The target is a glutaredoxin-like protein from a fungus of uncertain classification (Fungi incertae sedis), and its sequence may represent a single domain. The binder is a nanobody.

Target sequence: MAFRSARHVVTLFTKAGQCSLCDEAKHALLRLRKQVDFELKEVDILERENAEFRRLYQYDIPVIHVNGKPAQKHRVVEEKLYRLLTQS

Starting nanobody: QVQLQESGGGLVQAGGSLRLSCAASRSTDGVDSINWYRQPPGMQRELVATIFSDGGTNYADSVKGRFTISRDRARNTVYLQMNSLKPEDTGVYYCNAFEISEYGPGWSDYWGQGTQVTVSS

Computed backbone of the complex, before any changes:
Amino acid sequence: MAFRSARHVVTLFTKAGQCSLCDEAKHALLRLRKQVDFELKEVDILERENAEFRRLYQYDIPVIHVNGKPAQKHRVVEEKLYRLLTQS
Amino acid sequence: QVQLQESGGGLVQAGGSLRLSCAASRSTDGVDSINWYRQPPGMQRELVATIFSDGGTNYADSVKGRFTISRDRARNTVYLQMNSLKPEDTGVYYCNAFEISEYGPGWSDYWGQGTQVTVSS
């Protein structure tokens, strides 16, 4: 189904399988999505097509972008992200 | 902004210990994490340890069980206790304060100038 409906796109840059902070960040984003509508995209920096993101972020993951802009890293701070996604 | 100054580096024999200090110019209660990075000779800077505002910590796999990050809020100082040091721990160690933007996207990184740690075999 093609949606243009979500107001925001949140991208989580991770390393699949061996990143406990990445797992915590994903859980926090899933909790937040119950309160605020956004599209969640996940980018595994170990995939070949993501080599530039691996170069940029391999020592900083998890990294979070909102609408293509760097927003947070290392951990999701839900209060700050909620404010950003709901803006006033 | 916050200014950071590292100290405590030096030359130590393998198996030895060092304690690095990162003194902040003011309270860091408003930052989201304080981090230690290191840059080994000829390599990229890598994250070593993190202490978050809630007191949680995280470590690179290469240092787990040997390094401990801690914070003294009264002195605006974060420490890195490094035990069982190995030659591969040699590098310049940088303190970093990381602050997520309160009302817009983005973050700020504040870096110290670094302190040299050399571990001889």

Residues are numbered sequentially along each chain, not by an antibody scheme. The site centres on the target's strand and loop from K69 to V77, flanked by helices bearing L21, K80, R83 and L84 and a loop bearing Y59 and D60. It mixes positive charge with hydrophobic patches. The starting nanobody lays CDR3 along the strand, with CDR1, CDR2 and the framework meeting the surrounding surface. All structures and binding effects here are computed, not measured, and may be mistaken.

## Candidate 1: G56K and F98H

Binder G56 in CDR2 only grazes target R75, while F98 in CDR3 rests against target K73. With both mutated, computed binding goes up, and this becomes the current lead. K56 forms a salt bridge with target E24, despite the like charge of R75 nearby, and H98 reaches target H74 as well as K73. Either gain could be responsible.

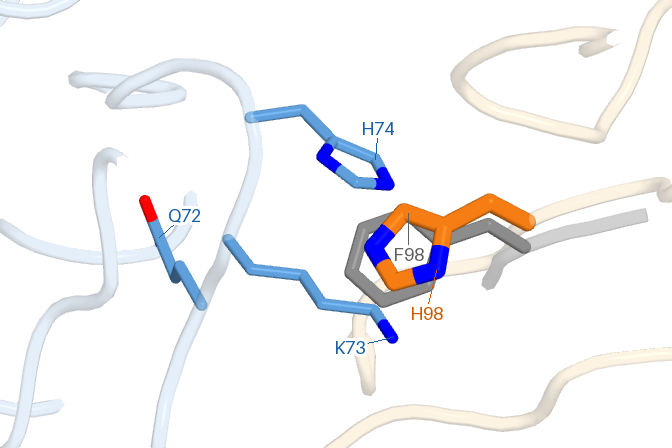
F98H beside target Q72, K73 and H74, with the old side chain gray, the new one orange and target residues blue. Each close-up shows one of several predicted models, with close polar atoms joined by dashes; only those that persist from model to model count as bonds in the text.

## Candidate 2: D32I and F52E

In CDR1, D32 makes a salt bridge with target K80; in CDR2, F52 lies against target L21, H74 and R75. Computed binding goes down sharply, and the nanobody cannot be placed reliably. Removing a charge pair and putting a carboxylate where a hydrophobic ring sat are both plausible causes.

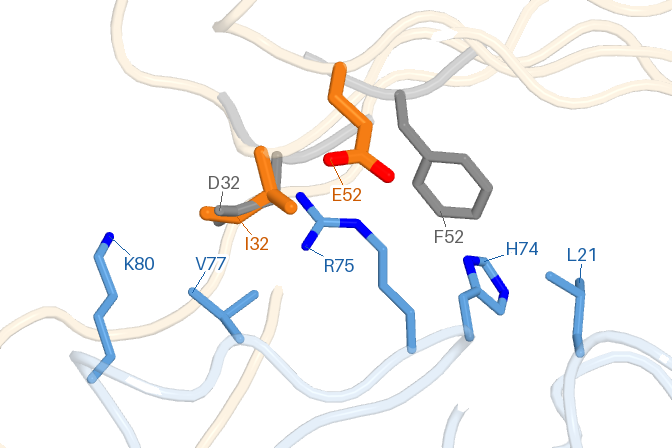
F52E and D32I with target L21, H74, R75, V77 and K80.

## Candidate 3: D54S

This mutation replaces the CDR2 aspartate that pairs with target R75. Computed binding goes far down, leaving no dependable bound arrangement. Serine can hydrogen-bond but carries no charge, which suggests that the salt bridge is an important anchor.

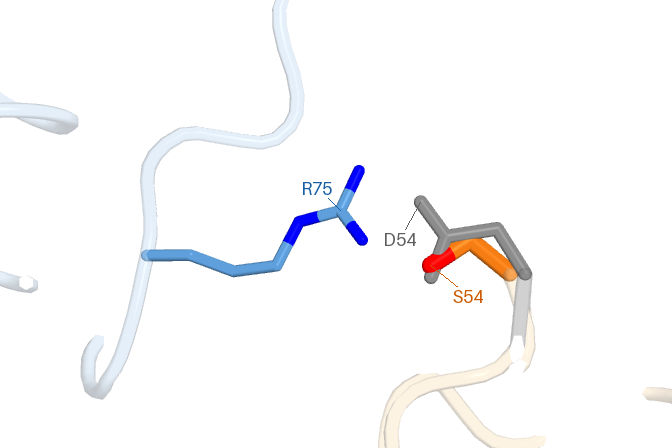
D54S beside target R75.

## Candidate 4: G104P

G104 in CDR3 only brushes target L84. With proline there, computed binding is essentially unchanged, and the current lead stays. P104 makes no lasting contact. Elsewhere, gains such as a hydrogen bond from binder Y37 to target H74 may offset the loss of salt bridges to target E24 and K80.

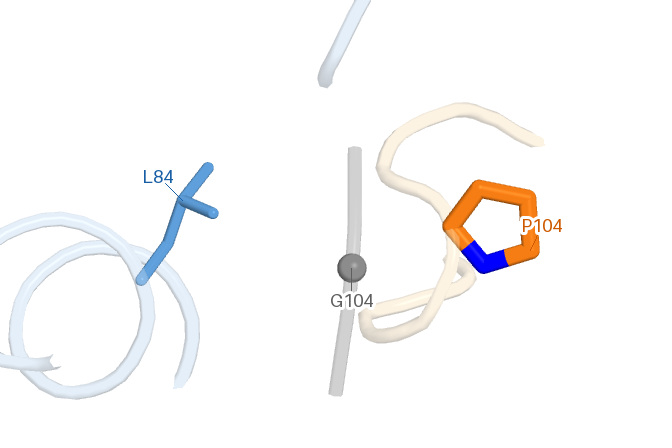
G104P near target L84.

## Candidate 5: P105I and S108T

Within CDR3, P105 sits against target A71 and L84, and S108 has no consistent partner. Computed binding goes up, so both mutations are kept. I105 meets target K69 and L84, while T108 stays off the interface. Framework Q44 gains a hydrogen bond to the backbone of target R55, and framework L47 meets target Y59. The contacts point toward position 105, but neither mutation is tested alone.

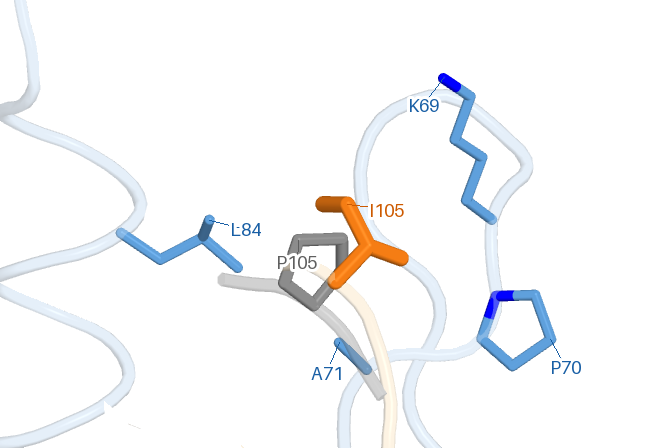
P105I with target K69, P70, A71 and L84.

## Candidate 6: S33R and I100H

S33 in CDR1 skims target H74. I100 in CDR3 nestles among target Q72, V77 and K80, with a backbone hydrogen bond to K80. The pair sends computed binding steeply down, and no trustworthy complex emerges. Arginine may crowd this positive surface, or histidine may fit the isoleucine's niche poorly.

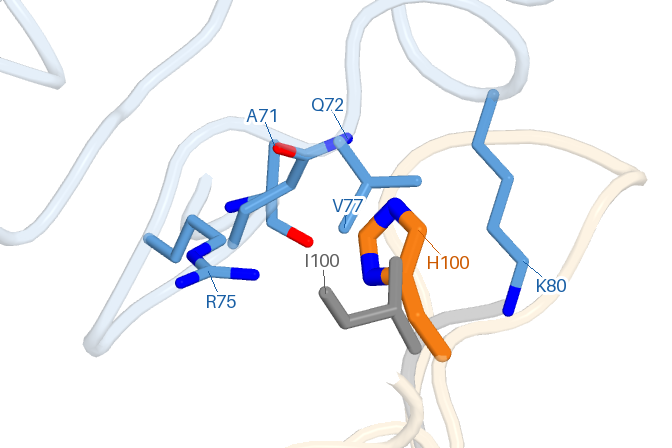
I100H, laid onto the earlier design's pose, with target A71, Q72, R75, V77 and K80.

## Candidate 7: D32E and I100D

Binder D32 and I100 both engage target K80, and I100 also contacts target Q72 and V77. Computed binding goes down by a wide margin. Both new acids form salt bridges with K80, but the packing at position 100 disappears, as do the contacts of framework Q44 and L47. Added charge pairing seems a poor substitute for hydrophobic fit.

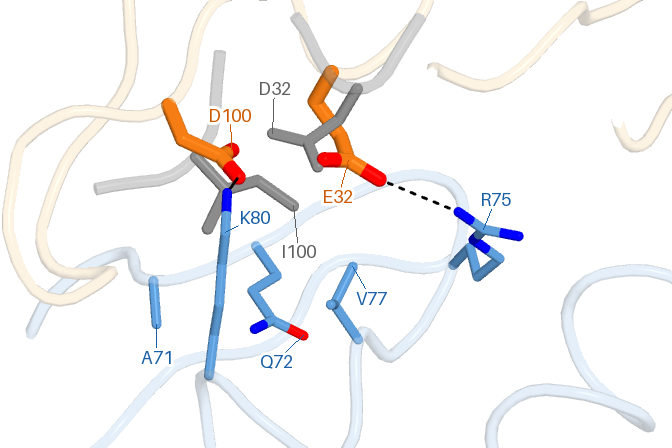
I100D and D32E with target Q72, V77 and K80 among the residues drawn.

## Candidate 8: H98Y and I100Q

Binder H98 leans on target K73, and I100 occupies the patch around target V77. Here computed binding goes down. Y98 hydrogen-bonds to the backbone of target K73, and Q100 to target Q72. However, the V77 contact and the salt bridge from binder E102 to target K80 are lost, and may be worth more than the new bonds.

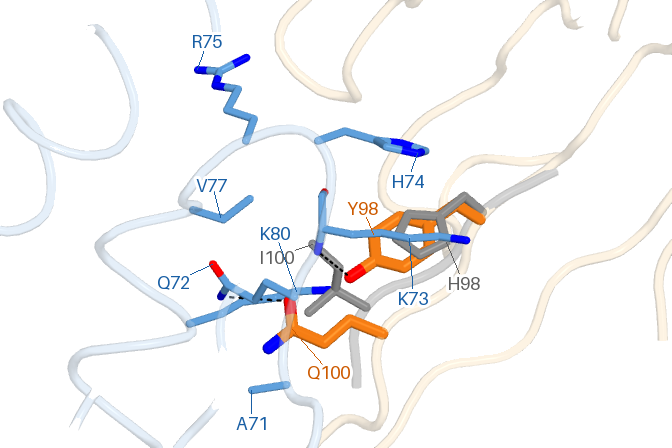
I100Q and H98Y with target residues including Q72, K73, V77 and K80.

## Candidate 9: S101W and G106W

In CDR3, S101 lightly touches target K80, and G106 shares a backbone hydrogen bond with target P70. Computed binding goes down heavily, with no reliable placement on the target. The bulky rings may obstruct the loop, or it may need a backbone shape that glycine allows.

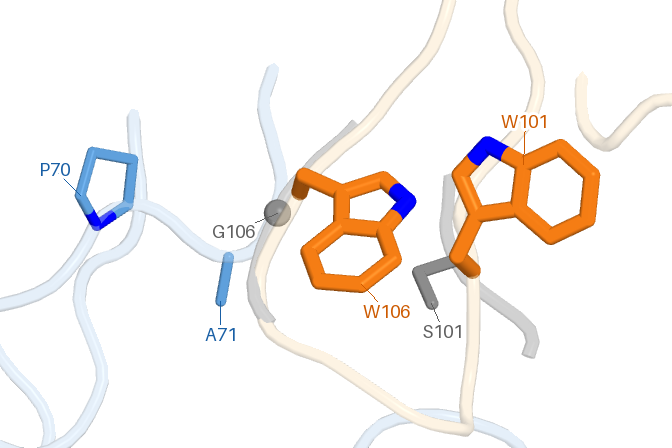
G106W and S101W with target P70 and A71.

## Candidate 10: N35A and N58Y

N35 in CDR1 has marginal contact with target H74, and N58 in CDR2 rests on target L21. Computed binding goes down. A35 has no steady partner, and Y58 finds only the same leucine. Framework contacts from Q44 to target R55 and from L47 to target Y59 vanish, perhaps reflecting a shift in how the nanobody sits.

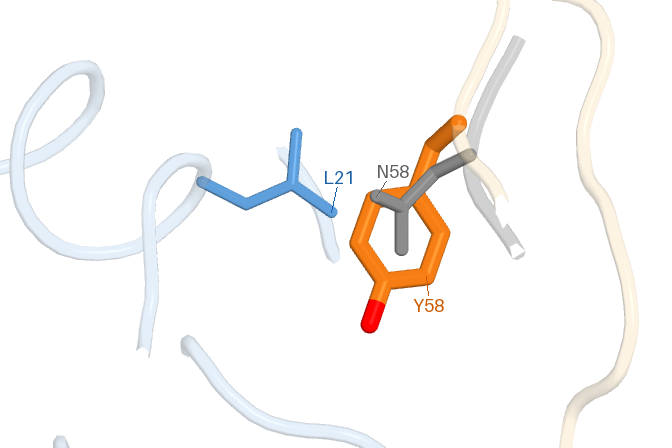
N58Y beside target L21.

## Candidate 11: H98F and I105P

These mutations restore starting residues where binder H98 meets target K73 and I105 meets target K69 and L84. The reversal takes computed binding down. F98 and P105 retain those partners, so their own contacts do not explain it. Indirect losses, including the hydrogen bond from binder Q44 to target R55, may contribute.

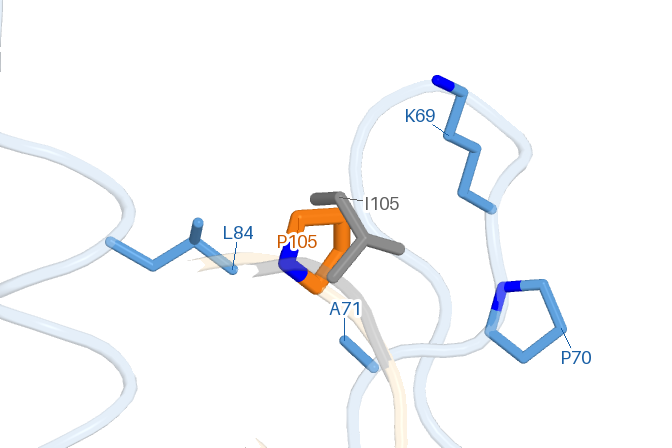
I105P with target K69, P70, A71 and L84.

## Candidate 12: D32G and F52L

Binder D32 pairs with target K80, while the F52 ring covers target L21, H74 and R75. Computed binding goes far down, and the bound arrangement is uncertain. Leucine may lack the breadth of the ring, although the missing salt bridge could equally account for the drop.

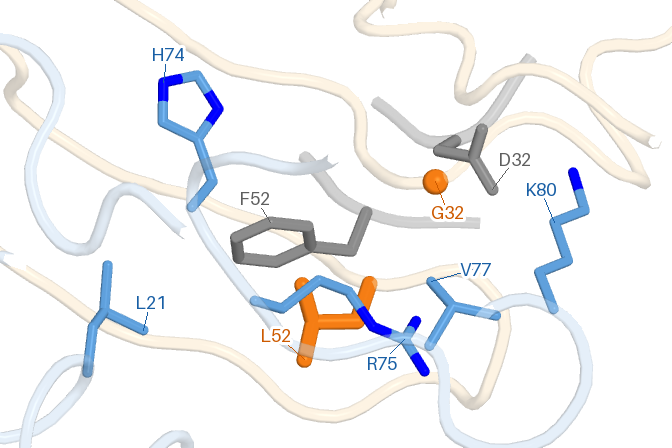
F52L and D32G with target L21, H74, R75, V77 and K80.

## Candidate 13: I105Q

Binder I105 lies against target K69 and L84. With glutamine, computed binding goes up, and the mutation joins the current lead. Q105 contacts target A71 and L84 and hydrogen-bonds to the backbone of target V66, K69 and P70. Its amide probably satisfies backbone groups that isoleucine and proline side chains cannot, outweighing a lost bond between binder G106 and target P70.

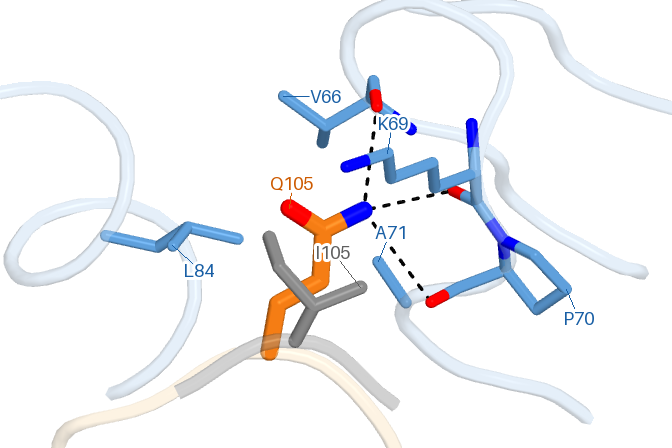
I105Q with target V66, K69, P70, A71 and L84.

## Candidate 14: F52Y

This adds a hydroxyl to the binder ring seated against target L21, H74 and R75. Computed binding goes down sharply. Y52 keeps only R75, and binder Y37 loses its hydrogen bond to target D60. The spot seems to lack either room or a polar partner for the extra group.

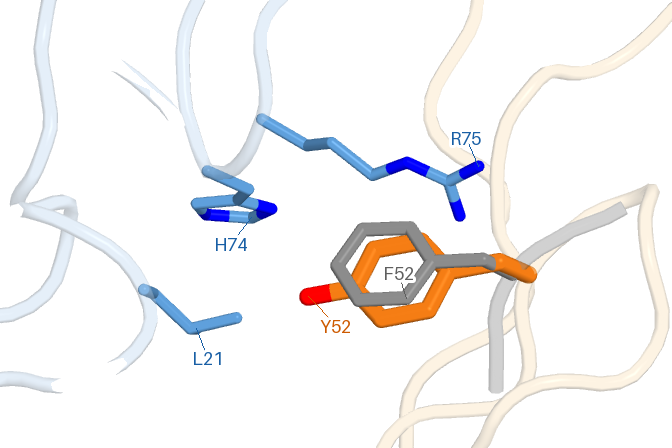
F52Y with target L21, H74 and R75.

## Candidate 15: H98Y and I100D

In the current lead, H98 contacts target K73 and H74, and I100 contacts target Q72, V77 and K80. Computed binding goes down a long way. Y98 bonds to the K73 backbone, and D100 makes a hydrogen bond to Q72 and a salt bridge with K80. Target V77 again loses its packing partner, and binder E102 loses its bridge to K80. Both losses may outweigh the polar gains.

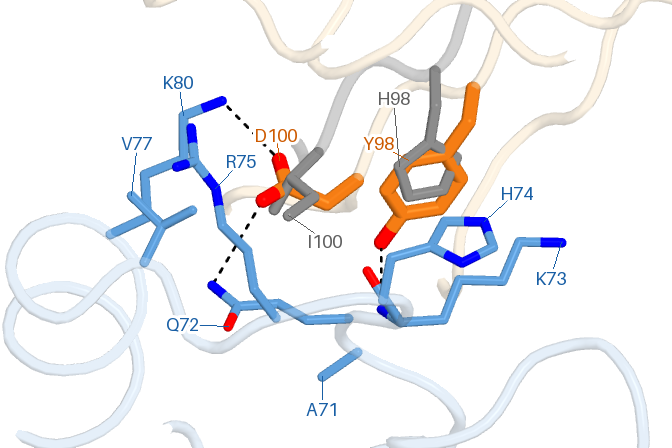
I100D and H98Y with target residues including Q72, K73, H74, V77 and K80.

## Candidate 16: D54T and N58G

In CDR2, D54 pairs with target R75 and N58 lies on target L21. Mutating both drives computed binding far down. T54 and G58 scarcely reach those partners, and binder F52 slips off target L21 and H74. As with D54S, the missing charge is a likely cause, though glycine may add to the damage.

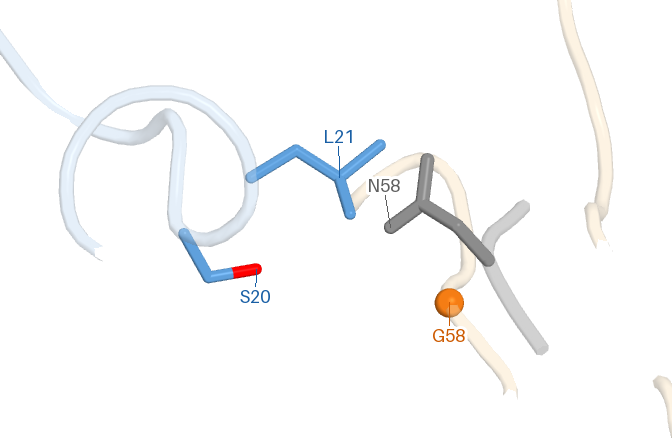
N58G near target S20 and L21.

## Candidate 17: S101G and D109E

Binder S101 grazes target K80, and D109, late in CDR3, forms a salt bridge with target K73. Computed binding goes down steeply. Both replacements preserve those contacts, yet binder E102 loses its salt bridges to target K80 and R83. Greater flexibility or the longer acid may displace the loop.

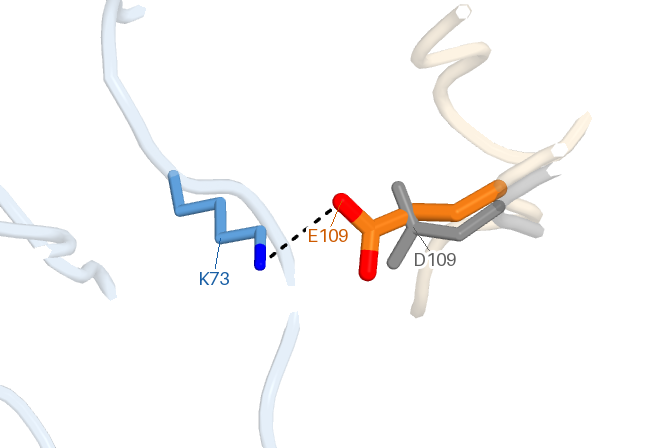
D109E beside target K73.

## Candidate 18: N35H and Y103F

Binder N35 just reaches target H74, while Y103 in CDR3 leans on target R83 and makes a backbone hydrogen bond to target Q87. Computed binding goes up, and both mutations enter the current lead. H35 settles against H74, whereas F103 only skims target K80 and L84. Binder L47 regains target Y59, and G106 bonds to the backbone of target A71. Fuller contact with H74 is a plausible reason, but it is not isolated.

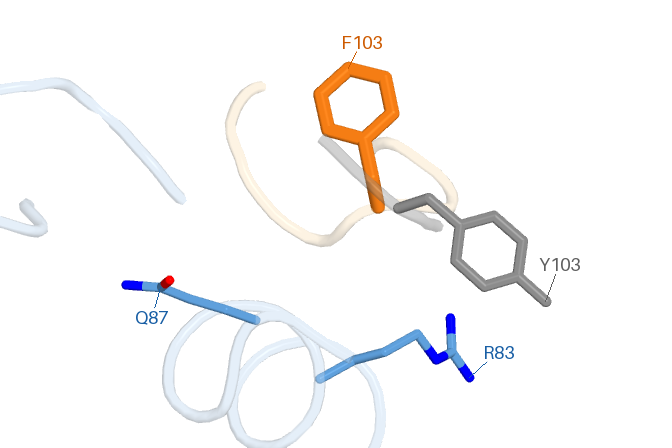
Y103F with target R83 and Q87.

## Candidate 19: F52S

Serine replaces the binder ring that spans target L21, H74 and R75. Computed binding goes down greatly. S52 retains only R75, just as tyrosine does. With a larger and a smaller polar residue both faring poorly, phenylalanine's shape and nonpolar surface appear to matter.

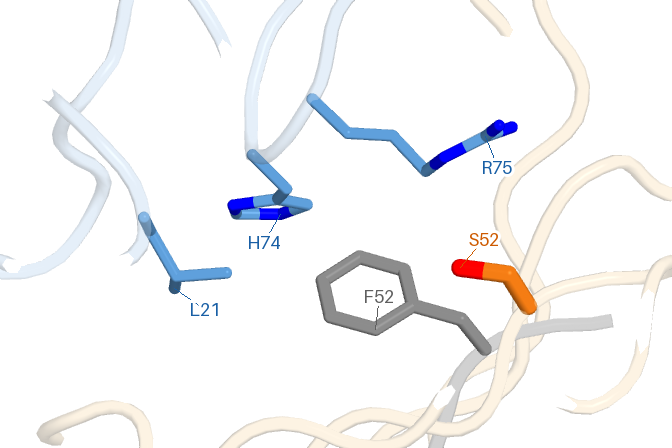
F52S with target L21, H74 and R75.

## The resulting design

Candidate 18 is the best overall, with computed binding far above that of the start. It carries N35H, G56K, F98H, Y103F, P105Q and S108T.

Final nanobody: QVQLQESGGGLVQAGGSLRLSCAASRSTDGVDSIHWYRQPPGMQRELVATIFSDGKTNYADSVKGRFTISRDRARNTVYLQMNSLKPEDTGVYYCNAHEISEFGQGWTDYWGQGTQVTVSS

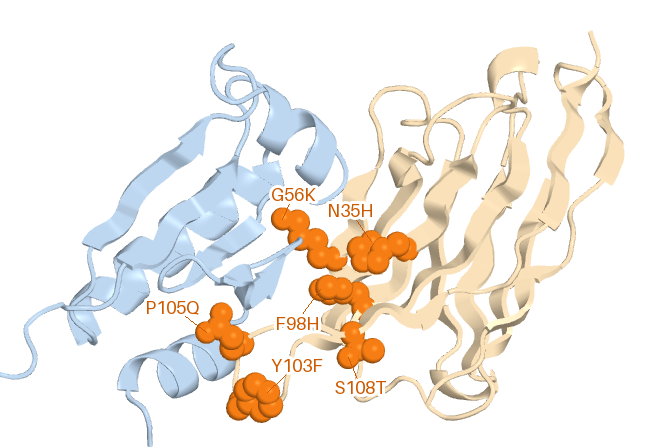
The final complex, with the target pale blue, the binder pale orange and side chains that differ from the start as orange spheres.

## What this target wants

The predictions favor close hydrophobic fits bordered by acids that meet the target's positive charges. Single mutations give the clearest evidence: phenylalanine at binder position 52 against target L21, H74 and R75, aspartate at 54 for target R75, and glutamine at 105 for the target backbone around K69 and P70. Isoleucine at 100, against target V77, also appears important, though it is only ever changed alongside another residue.

Paired mutations support histidines at binder positions 35 and 98 beside target H74, and lysine at 56 facing target E24. The modelled interface also keeps binder D32, E102 and D109 paired with target K80, R83 and K73, respectively. Binder G106 and W107 follow the target strand, and the framework meets target Y59 and D60.

The predictions argue against replacing binder F52, neutralizing D54, making position 100 polar or charged, or adding bulk at 101 and 106 together. New hydrogen bonds and salt bridges look most useful when they leave the existing hydrophobic packing in place.